Substitutions in a minibinder against a bacterial Activator of Hsp90 ATPase homolog 1-like protein

Target sequence: MANICLTFGTEARQDTLANAVRTLPGLATWWTDGTSGDPDAGGEIAFRFGEAGGFDMRVKESNDHSVVWECTGGPDEWLGTDVEFKIQDEGTHRQLMFRHTDWEAETPFFHHCSMKWATFLLSLKAYVETGKGRPFPNDLKIEATGM

Starting binder sequence: SEEEEIKAKKVRLKELFPQMRPLVAEREAVRARIARGPTGADLARQAFLSAQLAVLFKEASNIYFYLEMKPSLNLDQ

In silico complex, binder last:
Amino acid sequence: MANICLTFGTEARQDTLANAVRTLPGLATWWTDGTSGDPDAGGEIAFRFGEAGGFDMRVKESNDHSVVWECTGGPDEWLGTDVEFKIQDEGTHRQLMFRHTDWEAETPFFHHCSMKWATFLLSLKAYVETGKGRPFPNDLKIEATGM
Amino acid sequence: SEEEEIKAKKVRLKELFPQMRPLVAEREAVRARIARGPTGADLARQAFLSAQLAVLFKEASNIYFYLEMKPSLNLDQ
């Protein structure tokens, strides 16, 4: 069992950061423009990266401090894993605590996703601080062939 | 070989797209009808289409992210 664990700090307001991960327009601005579905607890969000690739996420929890999804559709290694965004208010700033939990192993895909999550979390940080993210298809590519 | 696997996966992905597109389109139409007033028949049709799409989408996503990790190959080689 393995977890991807990442963090960043921001002076952005709590509600700005929370809305960026709790709403379809927010998610679409930093992760992928192919975002649709129901972002409320009990709902399901569809994320699409072009025509074929993507994830379906069941929303387990969504409030101003915590968003938790379970992957219910997508590549085998993501199925049954949880994605978590936890927001801690430190007074002078907010700390975003990100986890993608319950991977079976640290495979090459796990390592790739660790770096891709880092790039998309920096897109999230840029969005909440400047109003502009870098969602798919304009995200930072990390593989030798531009992926 | 890795080159042969990449080529086979590209071919398979091209086969999956035409199967998925009409199911996505029909499910969108069914969802629009449900939004205007759900019926048992439309709910059952949505569930059926979602189940078919889940199988195809799982295979397509496995291929897509596998290819995302691989260098682009010049297959004229």

All structures and binding effects described here are inferred by computation, and none has been measured.

1. Binder K58, on helix 2, forms a salt bridge with target D76. Does K58R make the binder stick better? Yes, it improves predicted binding. R58 keeps the salt bridge and also rests against target L79, so arginine's longer, flat-ended side chain probably adds contact while preserving the charge pairing. This variant becomes the parent, the best design so far and the basis for the next trial.

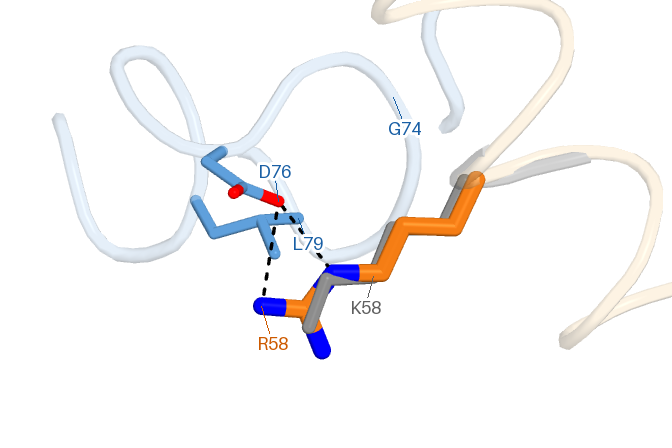
K58R near target G74, D76 and L79, with the old side chain in gray, the new one in orange and target residues in blue. Throughout, dashed lines are the polar contacts of just the one model drawn; the text counts only contacts that most of the models share.

2. Binder E68, on helix 2, lies against target H112. Does E68D damage the interface? Yes, predicted binding suffers badly, and the variant cannot be placed reliably on the target. Aspartate keeps the charge but is one carbon shorter and less suited to a helix, so lost reach or helix stability may be responsible. The parent keeps E68.

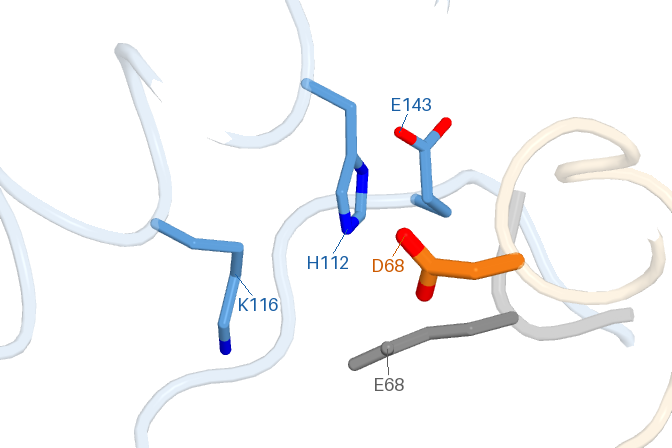
E68D superimposed on the parent's pose, with target H112, K116 and E143.

3. Binder A60, on helix 2, touches target A52. How is binding affected by A60G? Positively, in the prediction. G60 only grazes A52, but binder S61 gains a backbone-to-backbone hydrogen bond with that residue. Binder E68 also picks up target M147, while binder F65 loses target G53. Removing the methyl group may let the two backbones draw closer. A60G is carried forward.

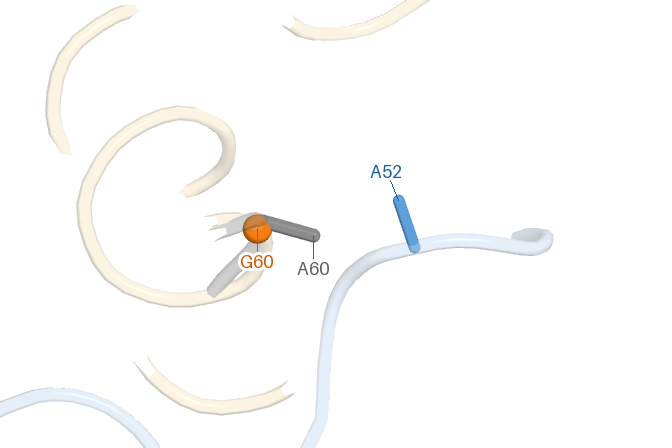
A60G beside target A52.

4. Binder K70, in the loop after helix 2, makes a backbone hydrogen bond to target T145. Can the K70L variant out-bind the parent? No, it is predicted to fall short. The hydrogen bond disappears, and L70 merely brushes target E143. A hydrophobic side chain may shift this loop enough to move its backbone out of range. K70 stays.

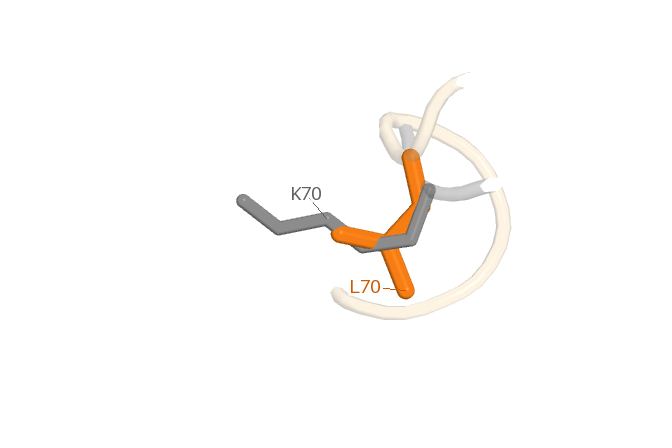
K70L, with no target residue near enough to draw.

5. Binder L75, in the same loop, has no persistent contact with the target. What does L75N do to binding? It leaves computed binding essentially unchanged. N75 finds no lasting partner either, which may explain the tolerance, although binder F57 loses its contact with target G74. The substitution is not adopted.

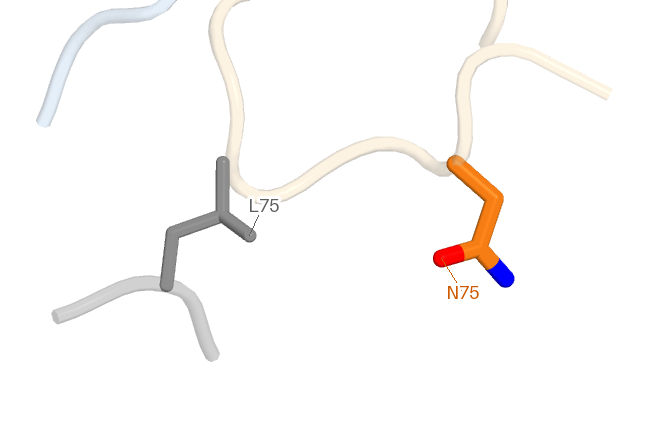
L75N with the parent superimposed on the new pose and no target residue close enough to show.

6. Binder R58 pairs with target D76 and leans on target L79. Does R58M make the association less stable? Yes, the modelled association becomes much less stable, with no dependable bound arrangement. Methionine is long but uncharged, which suggests that nonpolar contact cannot replace the salt bridge. The parent keeps R58.

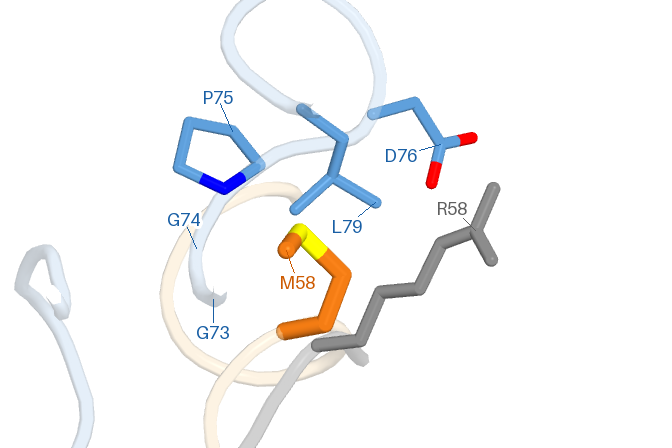
R58M overlaid on the parent's pose, with target G73, G74, P75, D76 and L79.

7. Binder F65, on helix 2, sits against target G54, F55, P75 and F109. Does F65I give the binder a better grip? No, it makes predicted binding far worse, and the binder's placement becomes uncertain. The smaller, branched isoleucine probably cannot cover this largely nonpolar patch as a broad aromatic ring does. F65 is retained.

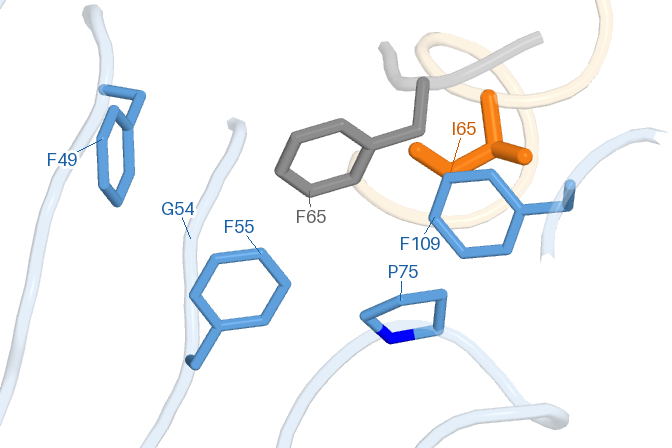
F65I among target F49, G54, F55, P75 and F109.

8. Binder L67, on helix 2, makes only glancing contact with target M147. Does L67Y harm the interface? Yes, binding is expected to suffer greatly. Y67 has no consistent target partner, and binder F57 loses target G74. These small contact changes do not explain so large a drop. The parent is unchanged.

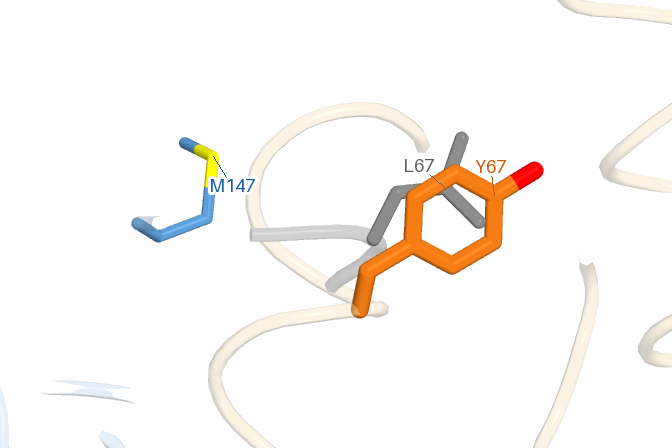
L67Y with target M147.

9. Binder R58 contacts both D76 and L79 on the target. How does the reversal R58K affect binding, now that the parent carries G60? Negatively, according to the prediction. Lysine preserves the salt bridge but gives up L79. This agrees with trial 1 and suggests that arginine contributes packing as well as charge. R58 stays.

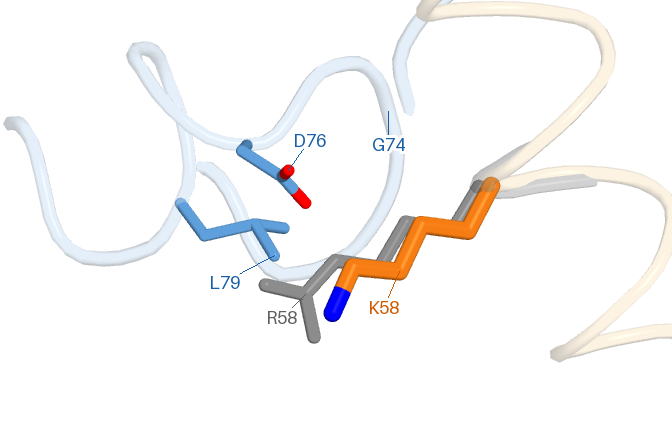
R58K near target G74, D76 and L79.

10. Binder L13, on helix 1, rests on target A52. Can the L13N variant bind more tightly than the parent? No, its computed binding falls short. N13 makes no lasting target contact, binder S61 loses its backbone hydrogen bond with target A52, and binder F57 loses target G74. A short polar side chain is probably a poor partner for alanine's methyl group. L13 is kept.

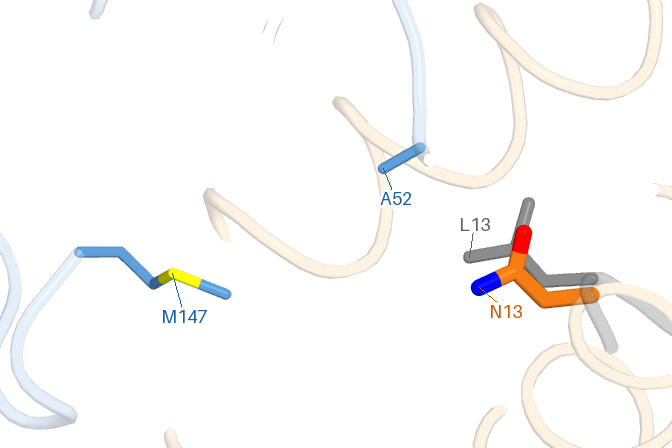
L13N with target A52 and M147.

11. The parent's L13 offers target A52 an aliphatic surface. What does the aromatic substitution L13F do to binding? It impairs predicted binding. F13 still touches A52, but binder S61 loses its backbone bond to that residue, and binder F57 and E68 lose target G74 and M147, respectively. The larger ring may disturb the surrounding fit, so size seems to matter along with hydrophobicity. The parent again keeps leucine.

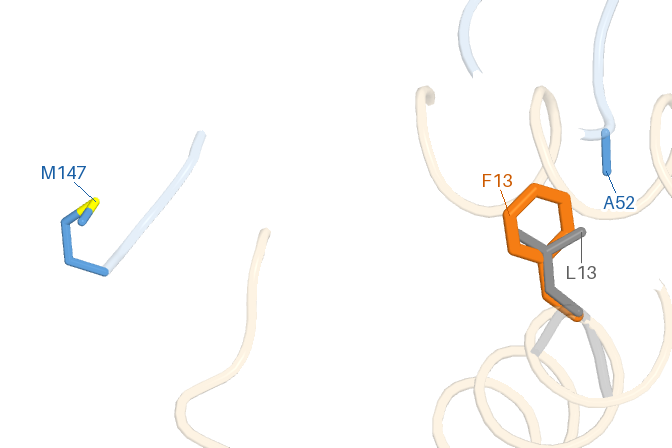
L13F with target A52 and M147.

12. Binder R58 sets a positive charge beside target D76 while touching target L79. Does R58E destabilize the association? Yes, the complex is predicted to be far less stable. The binder adopts a different pose, in which E58 has no regular target contact. Glutamate cannot form the salt bridge and would probably repel D76 in the original arrangement. The substitution is dropped.

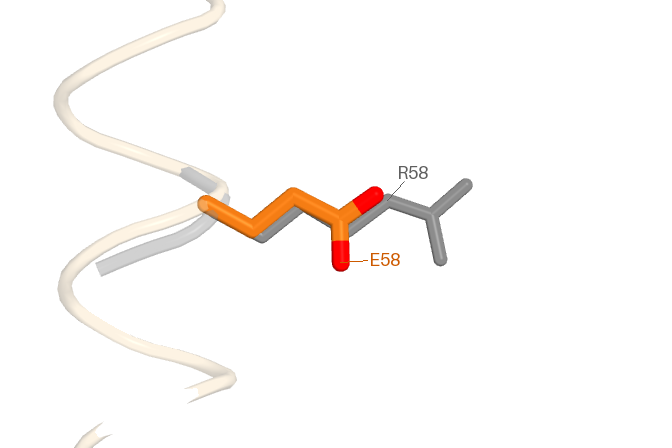
R58E with the parent overlaid on the new pose and no target residue near enough to draw.

13. Binder S61, on helix 2, hydrogen-bonds to the backbone of target A52 and G54 and nestles against target G74 and P75. Does S61L help the binder hold on? No, it makes modelled binding much worse, and no trustworthy bound structure emerges. Leucine lacks serine's hydroxyl and is probably too bulky for a site so close to the target's backbone. S61 remains.

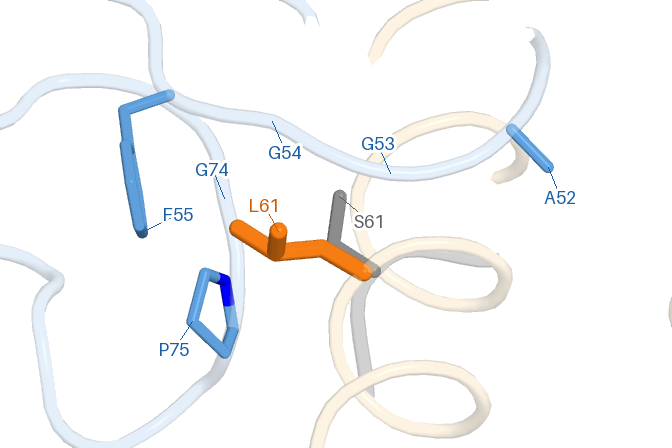
S61L superimposed on the parent's pose, with target A52, G53, G54, F55, G74 and P75.

14. Binder F17, on helix 1, lies against target E51 in the parent. Does F17I damage the interface? No, it is predicted to benefit binding greatly. I17 touches both E51 and A52 on the target, and binder S72 gains a backbone-to-backbone hydrogen bond with target A144. The gain comes even though binder E68 loses target H112 and M147, and binder R27 approaches the similarly charged target R48. The more compact isoleucine may fit this target loop better and let the binder settle slightly differently. This variant becomes the parent.

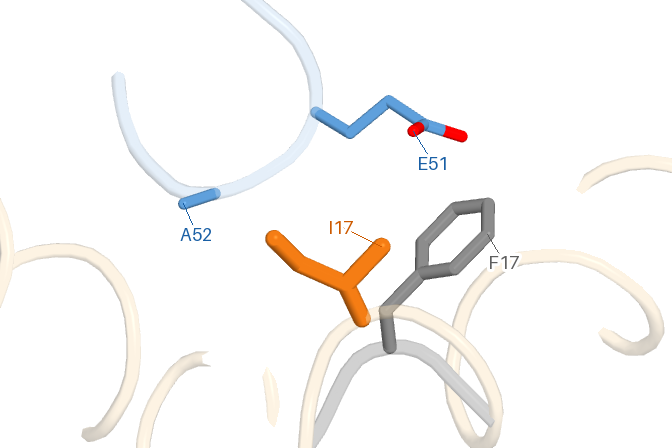
F17I beside target E51 and A52.

15. Binder Q46, on helix 2, makes no sustained contact with the target. How is binding affected by Q46E? Hardly at all, as computed. E46 also lacks a steady partner, so the added charge probably lies too far from the interface to matter. Binder M69 gains contact with target P108 without evident benefit. The parent keeps Q46.

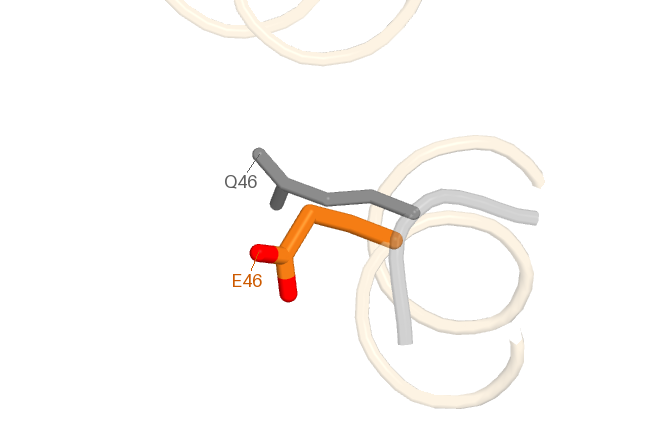
Q46E, with no target residue close enough to show.

16. Binder N62, on helix 2, hydrogen-bonds to both the backbone and the side chain of target D76. Can the N62T variant out-bind the parent? No, it is expected to bind less well. T62 keeps only the bond to the backbone, probably because threonine's shorter side chain cannot engage both sites as asparagine's amide can. N62 is retained.

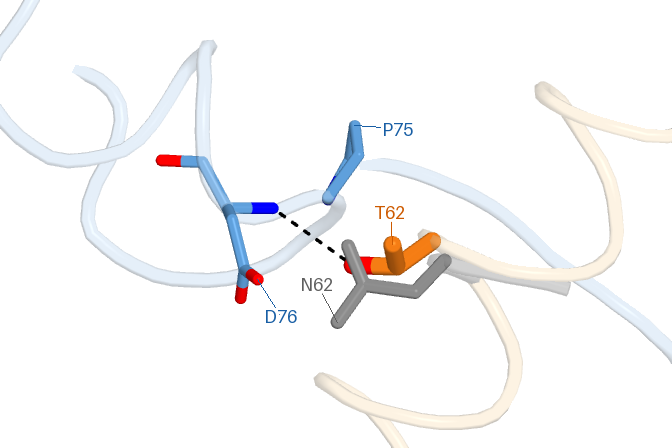
N62T beside target P75 and D76.

The best design overall is K58R+A60G+F17I. It is predicted to bind far better than the starting binder, and its interface is modelled with confidence.

Final binder sequence: SEEEEIKAKKVRLKELIPQMRPLVAEREAVRARIARGPTGADLARQAFLSAQLAVLFREGSNIYFYLEMKPSLNLDQ

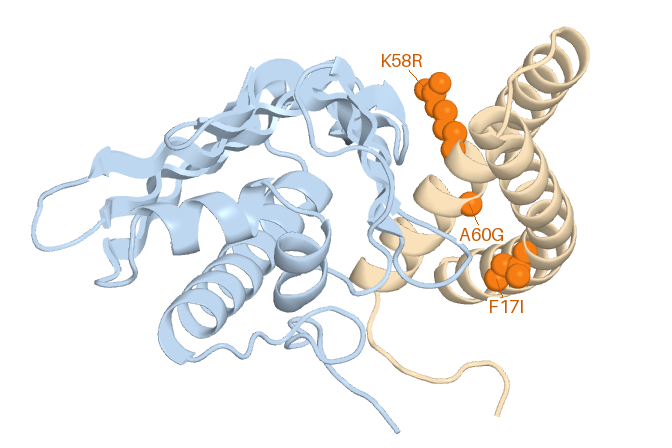
The whole final complex, with the target in pale blue, the binder in pale orange and the side chains that differ from the start as orange spheres.

The predictions favor a binder whose helix 2 lies close against the target's glycine-rich surface around G53, G54 and G74. Binder F57, Y64 and F65 cover this region with aromatic rings, though only F65 is tested here. Between them, small residues are preferred, with glycine at binder position 60 and a hydrogen-bonding serine at 61. Target D76 is best served by asparagine at binder position 62 and arginine at 58, which also reaches target L79. On helix 1, the medium-sized aliphatic L13 and I17 suit the target's E51–A52 loop, and binder R21 adds a salt bridge to target E51.

The predictions most strongly disfavor removing or reversing the charge at binder position 58, adding bulk at 61, replacing the ring at 65 with isoleucine, placing tyrosine at 67 and shortening glutamate at 68. They also argue against phenylalanine at 13 or 17, asparagine at 13, threonine at 62 and leucine at 70. Binder positions 46 and 75, which have no lasting target contact, tolerate the substitutions tried but offer no predicted gain.